# A nanobody against an OmpR/PhoB-type domain from Myxococcota

A helix-borne glutamate stood out at this site, a charged residue surrounded by hydrophobic side chains from the nanobody. The target was an OmpR/PhoB-type domain-containing protein from Myxococcota. All structures and changes in binding described here came from a computational model of the interface, and none was measured.

Target sequence: MSYRDAHLCVSSGREPRVHDAPPPRLVIAAGAEWFQVGAQPRVILETRVPLRRLLIALGELKLHSPEAVLPVTAAFEAGWPGERASPAAAAMRVYTAVHSLRRFGLRGLLVRRRRGYVLDIDVHFAANESQFPPAVPSPLDAPYEDIARSA

Starting nanobody: QVQLQESGGGLVQAGGSLRLSCAASGQPISNYIMGWFRQAPGKEREFVALIGALIGFAYYADSVQGRFTISRDNAETTVYLQMNSLKPEDTAVYYCAARDVFDYTGDKSFQYWGQGTQVTVSS

Here is the predicted structure of the unmutated complex.
Amino acid sequence: MSYRDAHLCVSSGREPRVHDAPPPRLVIAAGAEWFQVGAQPRVILETRVPLRRLLIALGELKLHSPEAVLPVTAAFEAGWPGERASPAAAAMRVYTAVHSLRRFGLRGLLVRRRRGYVLDIDVHFAANESQFPPAVPSPLDAPYEDIARSA
Amino acid sequence: QVQLQESGGGLVQAGGSLRLSCAASGQPISNYIMGWFRQAPGKEREFVALIGALIGFAYYADSVQGRFTISRDNAETTVYLQMNSLKPEDTAVYYCAARDVFDYTGDKSFQYWGQGTQVTVSS
Repeated sequence: MSYRDAHLCVSSGREPRVHDAPPPRLVIAAGAEWFQVGAQPRVILETRVPLRRLLIALGELKLHSPEAVLPVTAAFEAGWPGERASPAAAAMRVYTAVHSLRRFGLRGLLVRRRRGYVLDIDVHFAANESQFPPAVPSPLDAPYEDIARSA
Repeated sequence: QVQLQESGGGLVQAGGSLRLSCAASGQPISNYIMGWFRQAPGKEREFVALIGALIGFAYYADSVQGRFTISRDNAETTVYLQMNSLKPEDTAVYYCAARDVFDYTGDKSFQYWGQGTQVTVSS
């Protein structure tokens, strides 16, 4: 039905369009005041500074070392700069922060690997956010990949 | 366009220290994730350290953790790699690299690279 579908037959020599929708992505504000998974509503983190810092560290690591994981010790340093804690206390802070980020919308996307954490999703940082985005509900929505995964 | 030039390499005795500098020109590097990589003869280039653009997060390869420190200056035109407790295994050409944290054109590799500076650690 669509002329784009007529061009989709790439196996016969075209690349179209239907464009397969690109995979979902995680967009993070430059200060991580908010993040957005695919087409889902933005999630506001504004006052949760350790979560924002941790998300930024995870995101920056994903951008240039997508196979690297953020070790628990580095996650603690990112989220709580200059603080000291025993290894066990530092780990508990990280685990609690990771749990919170998962509950806010990164369940299934913020994953544990052998030695730490990684974002299992493409990451973009938003450069030009000049105003506070309106919060649109629903931390209850499962991560929705309509645009990102199908796009 | 960013141009990167490394300096500070040289010959040093094992156990010694060196500080590498990476000077950026063309534009400020404040929005760039900066990294150091190295390549020893006959080996593939390997990651050494990076420093994030947004919160200054630093991340290190296991082989240098605790010995090397990456930093950037307040004017955000120069990135440093302080290398302490050097070992012969650290002998390599060291490269500085940059990636714009906000530029997503589909390629996730570092976009700009310096020419390299030789570090030789004698026993």

Numbering runs sequentially along each chain, without an antibody numbering scheme. The glutamate, target Glu60, took a hydrogen bond from the backbone of nanobody Ala53 and lay against nanobody Ile33, Leu54 and Val101. CDR2 covered the surrounding helical surface, while CDR3 reached the target's His124–Ala126 strand and His64. Each variant carried mutations in the nanobody and was compared with the parent, the best design up to that point.

Variant 1. V101I, Y104F and K108R together were predicted to be neutral, and the parent stayed. Ile101 traded target Glu60 and Phe125 for Leu63, while Phe104 kept target His124 and added Gln131 and Phe132. Arg108 formed a salt bridge with target Asp122 and a hydrogen bond to the backbone of Lys62, but also approached that lysine's like charge. Gains and costs may have cancelled.

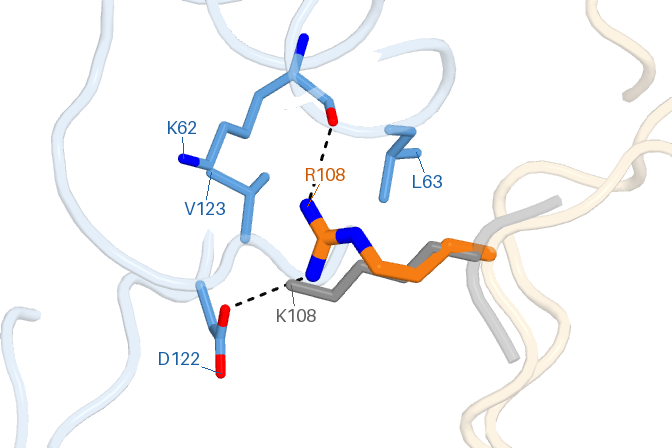
K108R near target Lys62, Leu63, Asp122 and Val123, with the old side chain gray, the new one orange and target residues blue. Each close-up shows one of several predicted models, with close polar atoms joined by dashes; some don't hold up in repeat predictions, and the text doesn't count them.

Variant 2. L54I, I55E and Y104W ranked far lower and were discarded. The model could not place this nanobody reliably. In the parent, Leu54 had covered target Ala30, Ile56, Glu60 and Phe125, and Ile55 had rested on Arg53 and Ile56. Putting a carboxylate against target Ile56 was a plausible cost, though no mutation was tested alone.

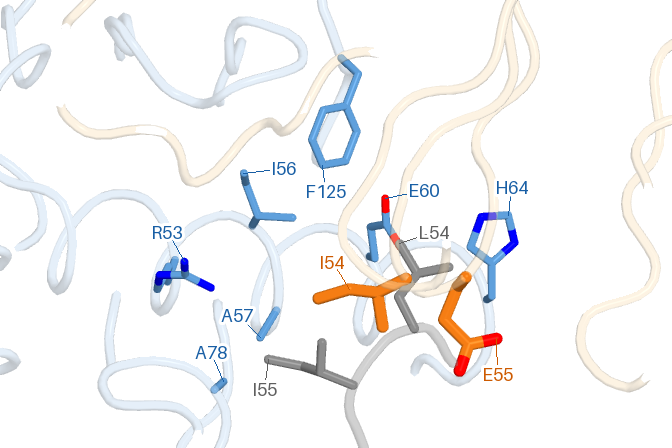
L54I and I55E with target Arg53, Ile56, Glu60 and Phe125.

Variant 3. G106T with K108R was predicted to be beneficial, giving a new parent. Lys108 had only grazed target Leu63 and His64, whereas Arg108 lay against Pro66 and paired with Asp122. Thr106, like the glycine before it, made no lasting contact, but could have restrained the loop. Since K108R had also appeared in the neutral variant 1, arginine could not take sole credit.

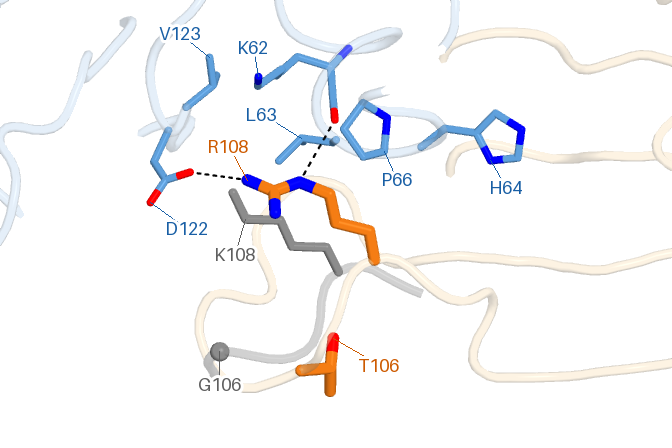
K108R and G106T with target Lys62, His64, Pro66 and Asp122.

Variant 4. A53K and R108K were predicted to be strongly deleterious and were dropped. No dependable binding pose emerged. Lysine had already occupied position 108 in the starting design, so suspicion fell on A53K. The backbone of Ala53 bonded to target Glu60, and a long side chain may not have fitted there despite its complementary charge.

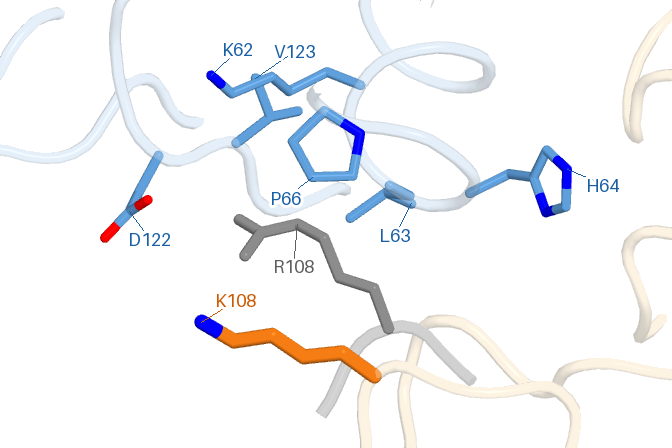
R108K laid onto the parent's pose, near target Lys62, Pro66 and Asp122.

Variant 5. S109G, a single mutation, ranked higher and was carried forward. Ser109 had made no persistent contact, but Gly109 formed backbone-to-backbone hydrogen bonds with target Leu63 and His64. Nanobody Arg99 also settled against target Leu63, and Tyr59 regained its hydrogen bond to the backbone of target Val69. Removing the side chain probably let the loop approach the helix more closely.

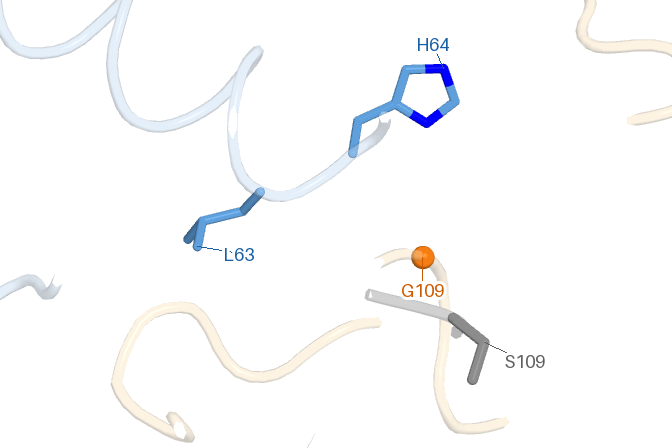
S109G beside target Leu63 and His64.

Variant 6. The combination of I33T, G52T and Y59K ranked much lower, leaving the parent in place. The nanobody adopted a different pose. Thr33 lost target Glu60 and Leu63, and Thr52 met Leu140. Tyr59 had lain on target Leu61, Ala68 and Pro71 while bonding to Val69, but Lys59 merely brushed His64, Pro139 and Leu140. Losing hydrophobic surface at positions 33 and 59 may have unseated the original arrangement.

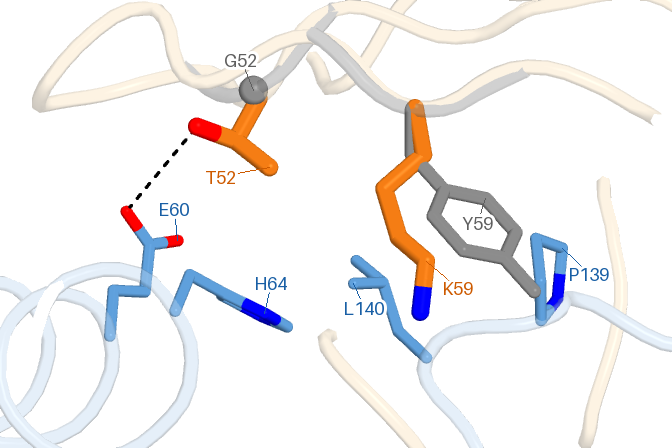
Y59K and G52T, with the parent laid onto the new pose, near target Glu60, His64, Pro139 and Leu140.

Variant 7. On its own, R108G was predicted to be strongly deleterious and was not kept. Arg108 had touched target Ser65 and Pro66 and paired with Asp122, while Gly108 only skimmed Asn128. The pose shifted, and Gly109 lost its backbone bond to target Leu63. In this parent, adjacent glycines may have left the loop too loose.

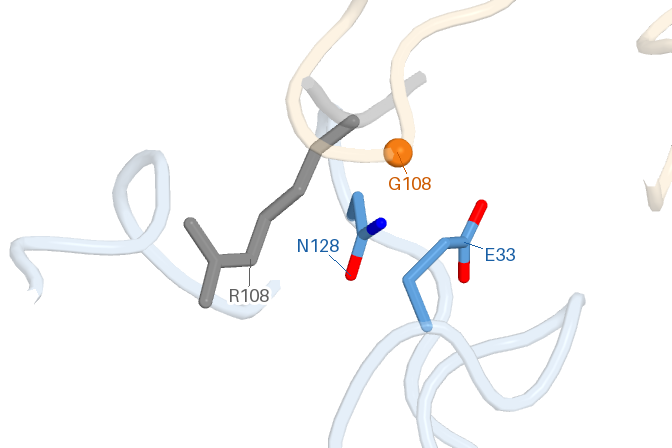
R108G, with the parent laid onto the new pose, near target Glu33 and Asn128.

Variant 8. D100N, Y104R and T105S ranked about level with the parent, which was retained. Positions 100 and 105 had no stable contact before or after. Tyr104 had rested on target His124, whereas Arg104 only grazed His124 and Glu129, and Arg108 left target Ser65. These peripheral losses apparently cost little.

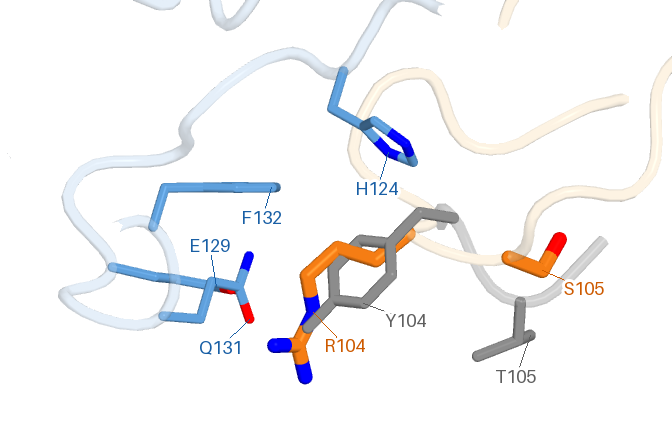
Y104R and T105S with target His124, Glu129, Gln131 and Phe132.

Variant 9. Y104R, T105S and F110Y were predicted to be beneficial, and this variant became the parent. Arg104 now lay on target His124 and Gln131 and bonded to the Gln131 backbone. Tyr110 kept the phenylalanine's packing on target His64 and added a hydrogen bond, a natural use of a hydroxyl beside an imidazole. Ser105 remained out of contact, and Arg108 again left target Ser65. The difference from variant 8 pointed to gaining Tyr110, keeping Asp100, or both.

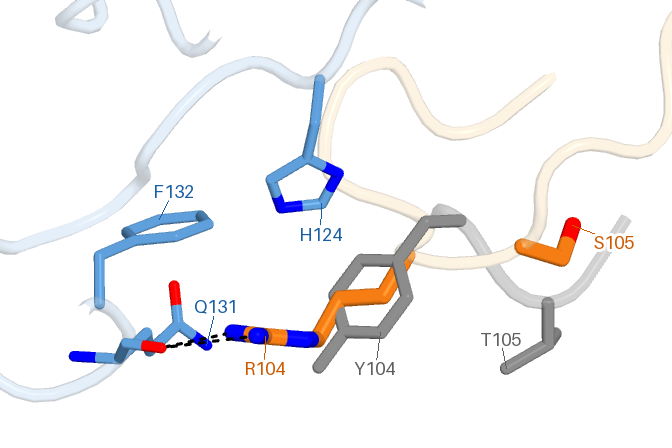
Y104R and T105S with target His124, Gln131 and Phe132.

Variant 10. With A53V, Y59L and D103S, the design ranked far lower and was set aside. Its pose was too uncertain to read. Leucine could not supply the tyrosine hydroxyl that presumably bonded to target Val69, and a branched valine might have crowded the approach to Glu60. Asp103 had hardly touched target His124, making it a less obvious cause.

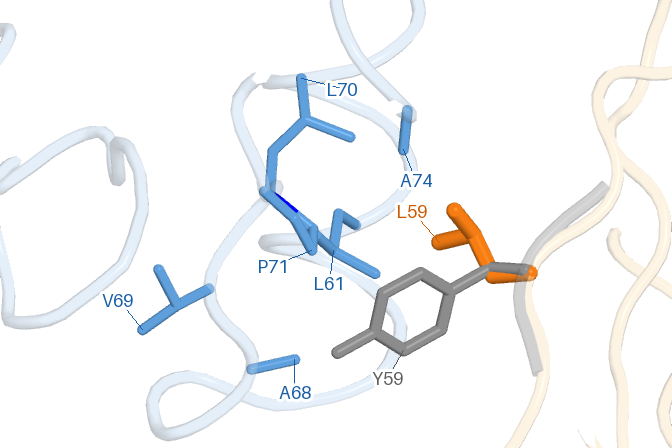
Y59L laid onto the parent's pose, near target Leu61, Ala68, Val69 and Pro71.

Variant 11. G52K and R108I were predicted to be strongly deleterious, so the parent stood. The model found no convincing complex. Gly52 had sat just within reach of target Glu60, possibly with little room for lysine, and Arg108 had rested on Pro66. The two effects could not be separated.

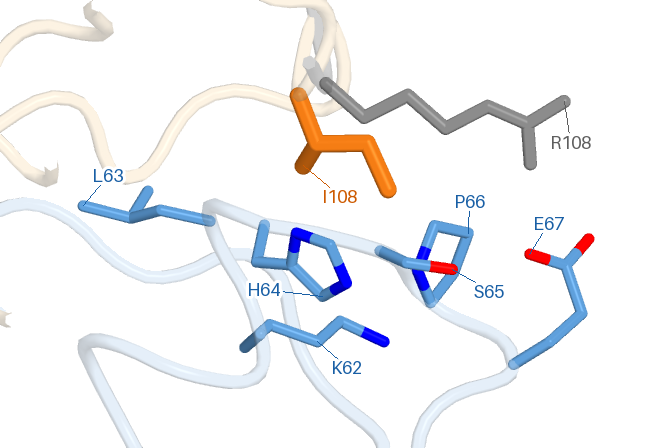
R108I laid onto the parent's pose, near target His64, Ser65 and Pro66.

Variant 12. F102L, T106D and Y110K ranked well below the parent and were rejected. Phe102 had spanned target Ala30, Phe125, Ala126 and Ala127, but Leu102 reached only Ala127. Lys110 lost target His64, and Asp106 made no lasting contact. A new hydrogen bond from nanobody Asp103 to target His124 did not compensate, suggesting that one or both aromatic rings mattered.

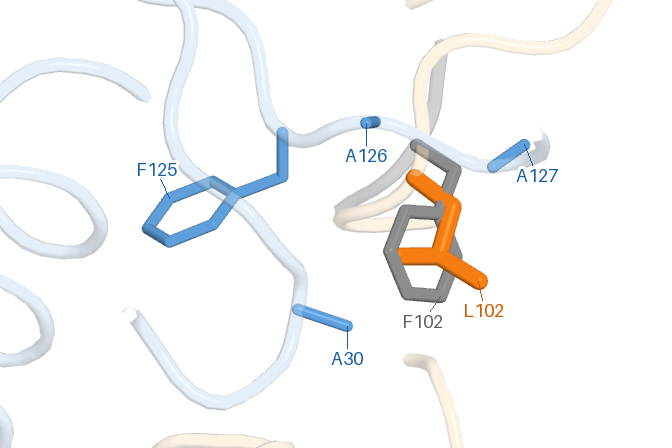
F102L with target Ala30, Phe125, Ala126 and Ala127.

Variant 13. The predicted effect of I33L, L54I and R108K was neutral, and none was adopted. Leu33 kept target Leu63 and exchanged Glu60 for His64, while Ile54 preserved the packing on Ile56, Glu60 and Phe125. Lys108 touched target Pro66 and paired with Asp122. Tolerance of these conservative changes strengthened the case against I55E or Y104W in variant 2, and A53K in variant 4.

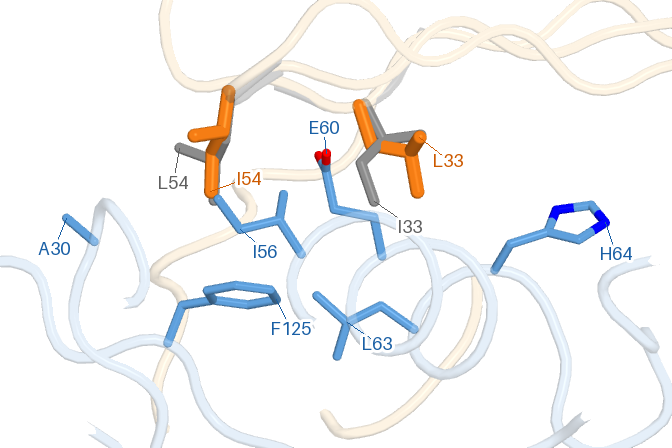
L54I and I33L with target Ile56, Glu60, Leu63, His64 and Phe125.

Variant 14. T106P and R108G were predicted to be neutral, leaving the parent unchanged. Gly108 lost target Pro66, and Pro106 made no steady contact. Elsewhere, nanobody Leu54 reached target Ala30 and Ile55 reached Phe132. R108G had been costly in variant 7, so its effect depended on context. Proline may have stiffened the loop, or the mutations from variant 9 may have held it in place.

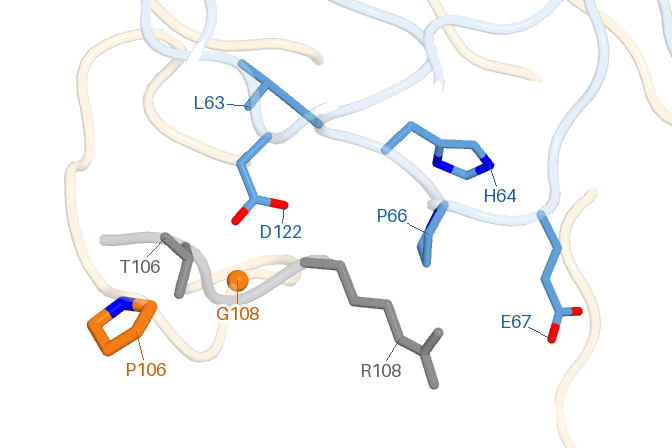
R108G and T106P with target His64, Pro66 and Asp122.

Variant 15. R108F with G109R ranked alongside the parent and did not replace it. Phe108 spread over target His64, Ser65 and Pro66, while Arg109 lost the glycine's backbone bond to Leu63. The backbone of nanobody Arg104 gained a bond to target Arg25, and Thr106 met target Asp122. The new contacts may have offset the lost bond.

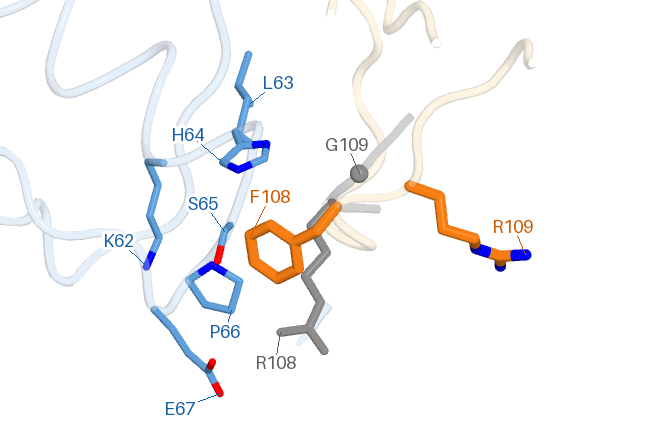
R108F and G109R with target Leu63, His64, Ser65 and Pro66.

Variant 16. I55L, F102V and R104K were predicted to be strongly deleterious and went no further. Leu55 kept target Arg53 and Ile56 and added Phe132. However, Val102 lost target Ala30 and Ala126, Lys104 gave up the packing and hydrogen bond at Gln131, and Tyr59 left target Ala68. As in variant 12, a smaller residue at 102 accompanied a large drop, although other mutations could have contributed.

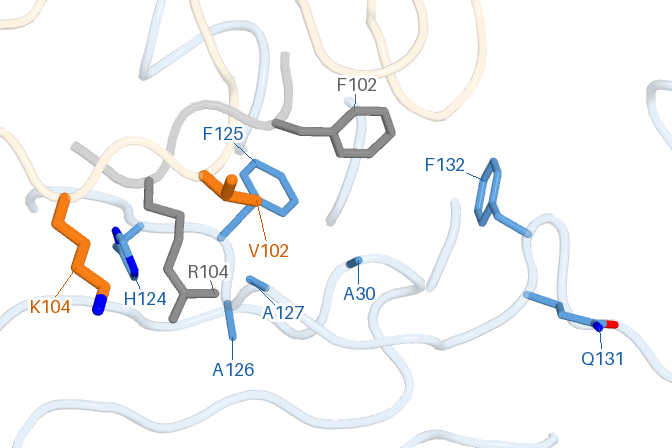
F102V and R104K with target Ala30, His124, Phe125, Ala126 and Gln131.

Variant 17. I33R, Y59R and Y110W ranked far lower and were not retained. In a different pose, Arg33 formed a salt bridge with target Glu60 and a hydrogen bond to His64. Arg59 abandoned target Leu61, Ala68 and Val69 for His64 and Leu140, and Trp110 left His64, barely reaching Pro143. Pairing the glutamate's charge apparently could not replace the lost packing.

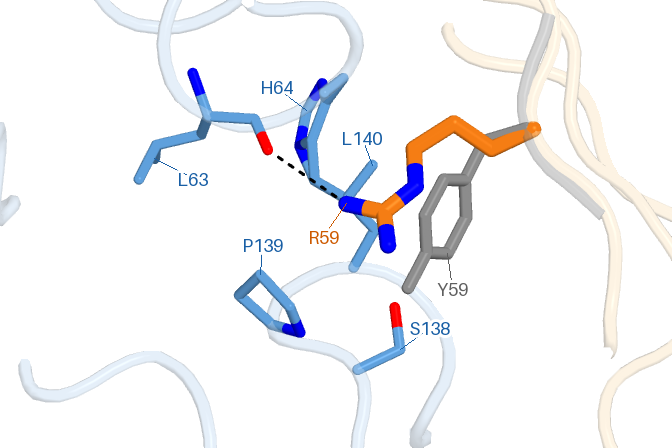
Y59R, with the parent laid onto the new pose, near target Leu63, His64, Pro139 and Leu140.

The best design was variant 9, carrying Y104R, T105S, G106T, K108R, S109G and F110Y, all in CDR3. It ranked far higher than the starting nanobody, and its interface was predicted with confidence.

Final nanobody: QVQLQESGGGLVQAGGSLRLSCAASGQPISNYIMGWFRQAPGKEREFVALIGALIGFAYYADSVQGRFTISRDNAETTVYLQMNSLKPEDTAVYYCAARDVFDRSTDRGYQYWGQGTQVTVSS

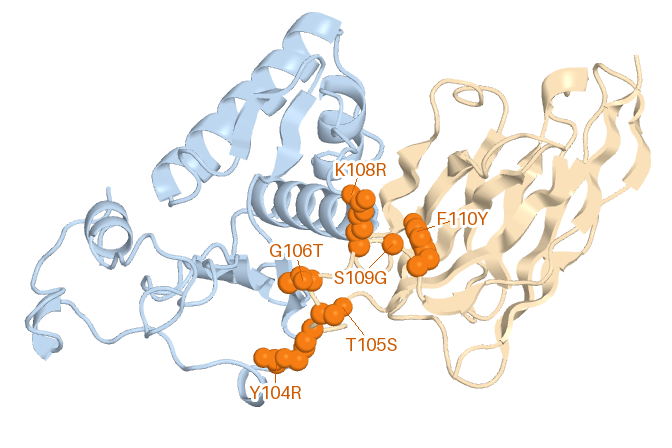
The final complex, with the target pale blue, the nanobody pale orange and side chains that differ from the start as orange spheres.

For this target, the predictions favored hydrophobic packing around Glu60, with the nanobody's backbone supplying the hydrogen bond. That meant small residues at nanobody positions 52 and 53, and aliphatic ones at 33, 54, 55 and 101. Nanobody Phe57, never varied, covered target Ala57, Leu70 and Ala78. Tyr59 suited target Leu61, Ala68 and the Val69 backbone, and Phe102 suited the patch around target Phe125.

At the edges, the predictions favored nanobody Gly109 against the target's Leu63 backbone, Tyr110 at target His64 and Arg104 at target Gln131, while position 108 accepted varied side chains depending on context. They argued against enlarging 52 or 53, charging 33 or 55, replacing Tyr59 or shrinking Phe102, although each of these warnings came from variants with several mutations.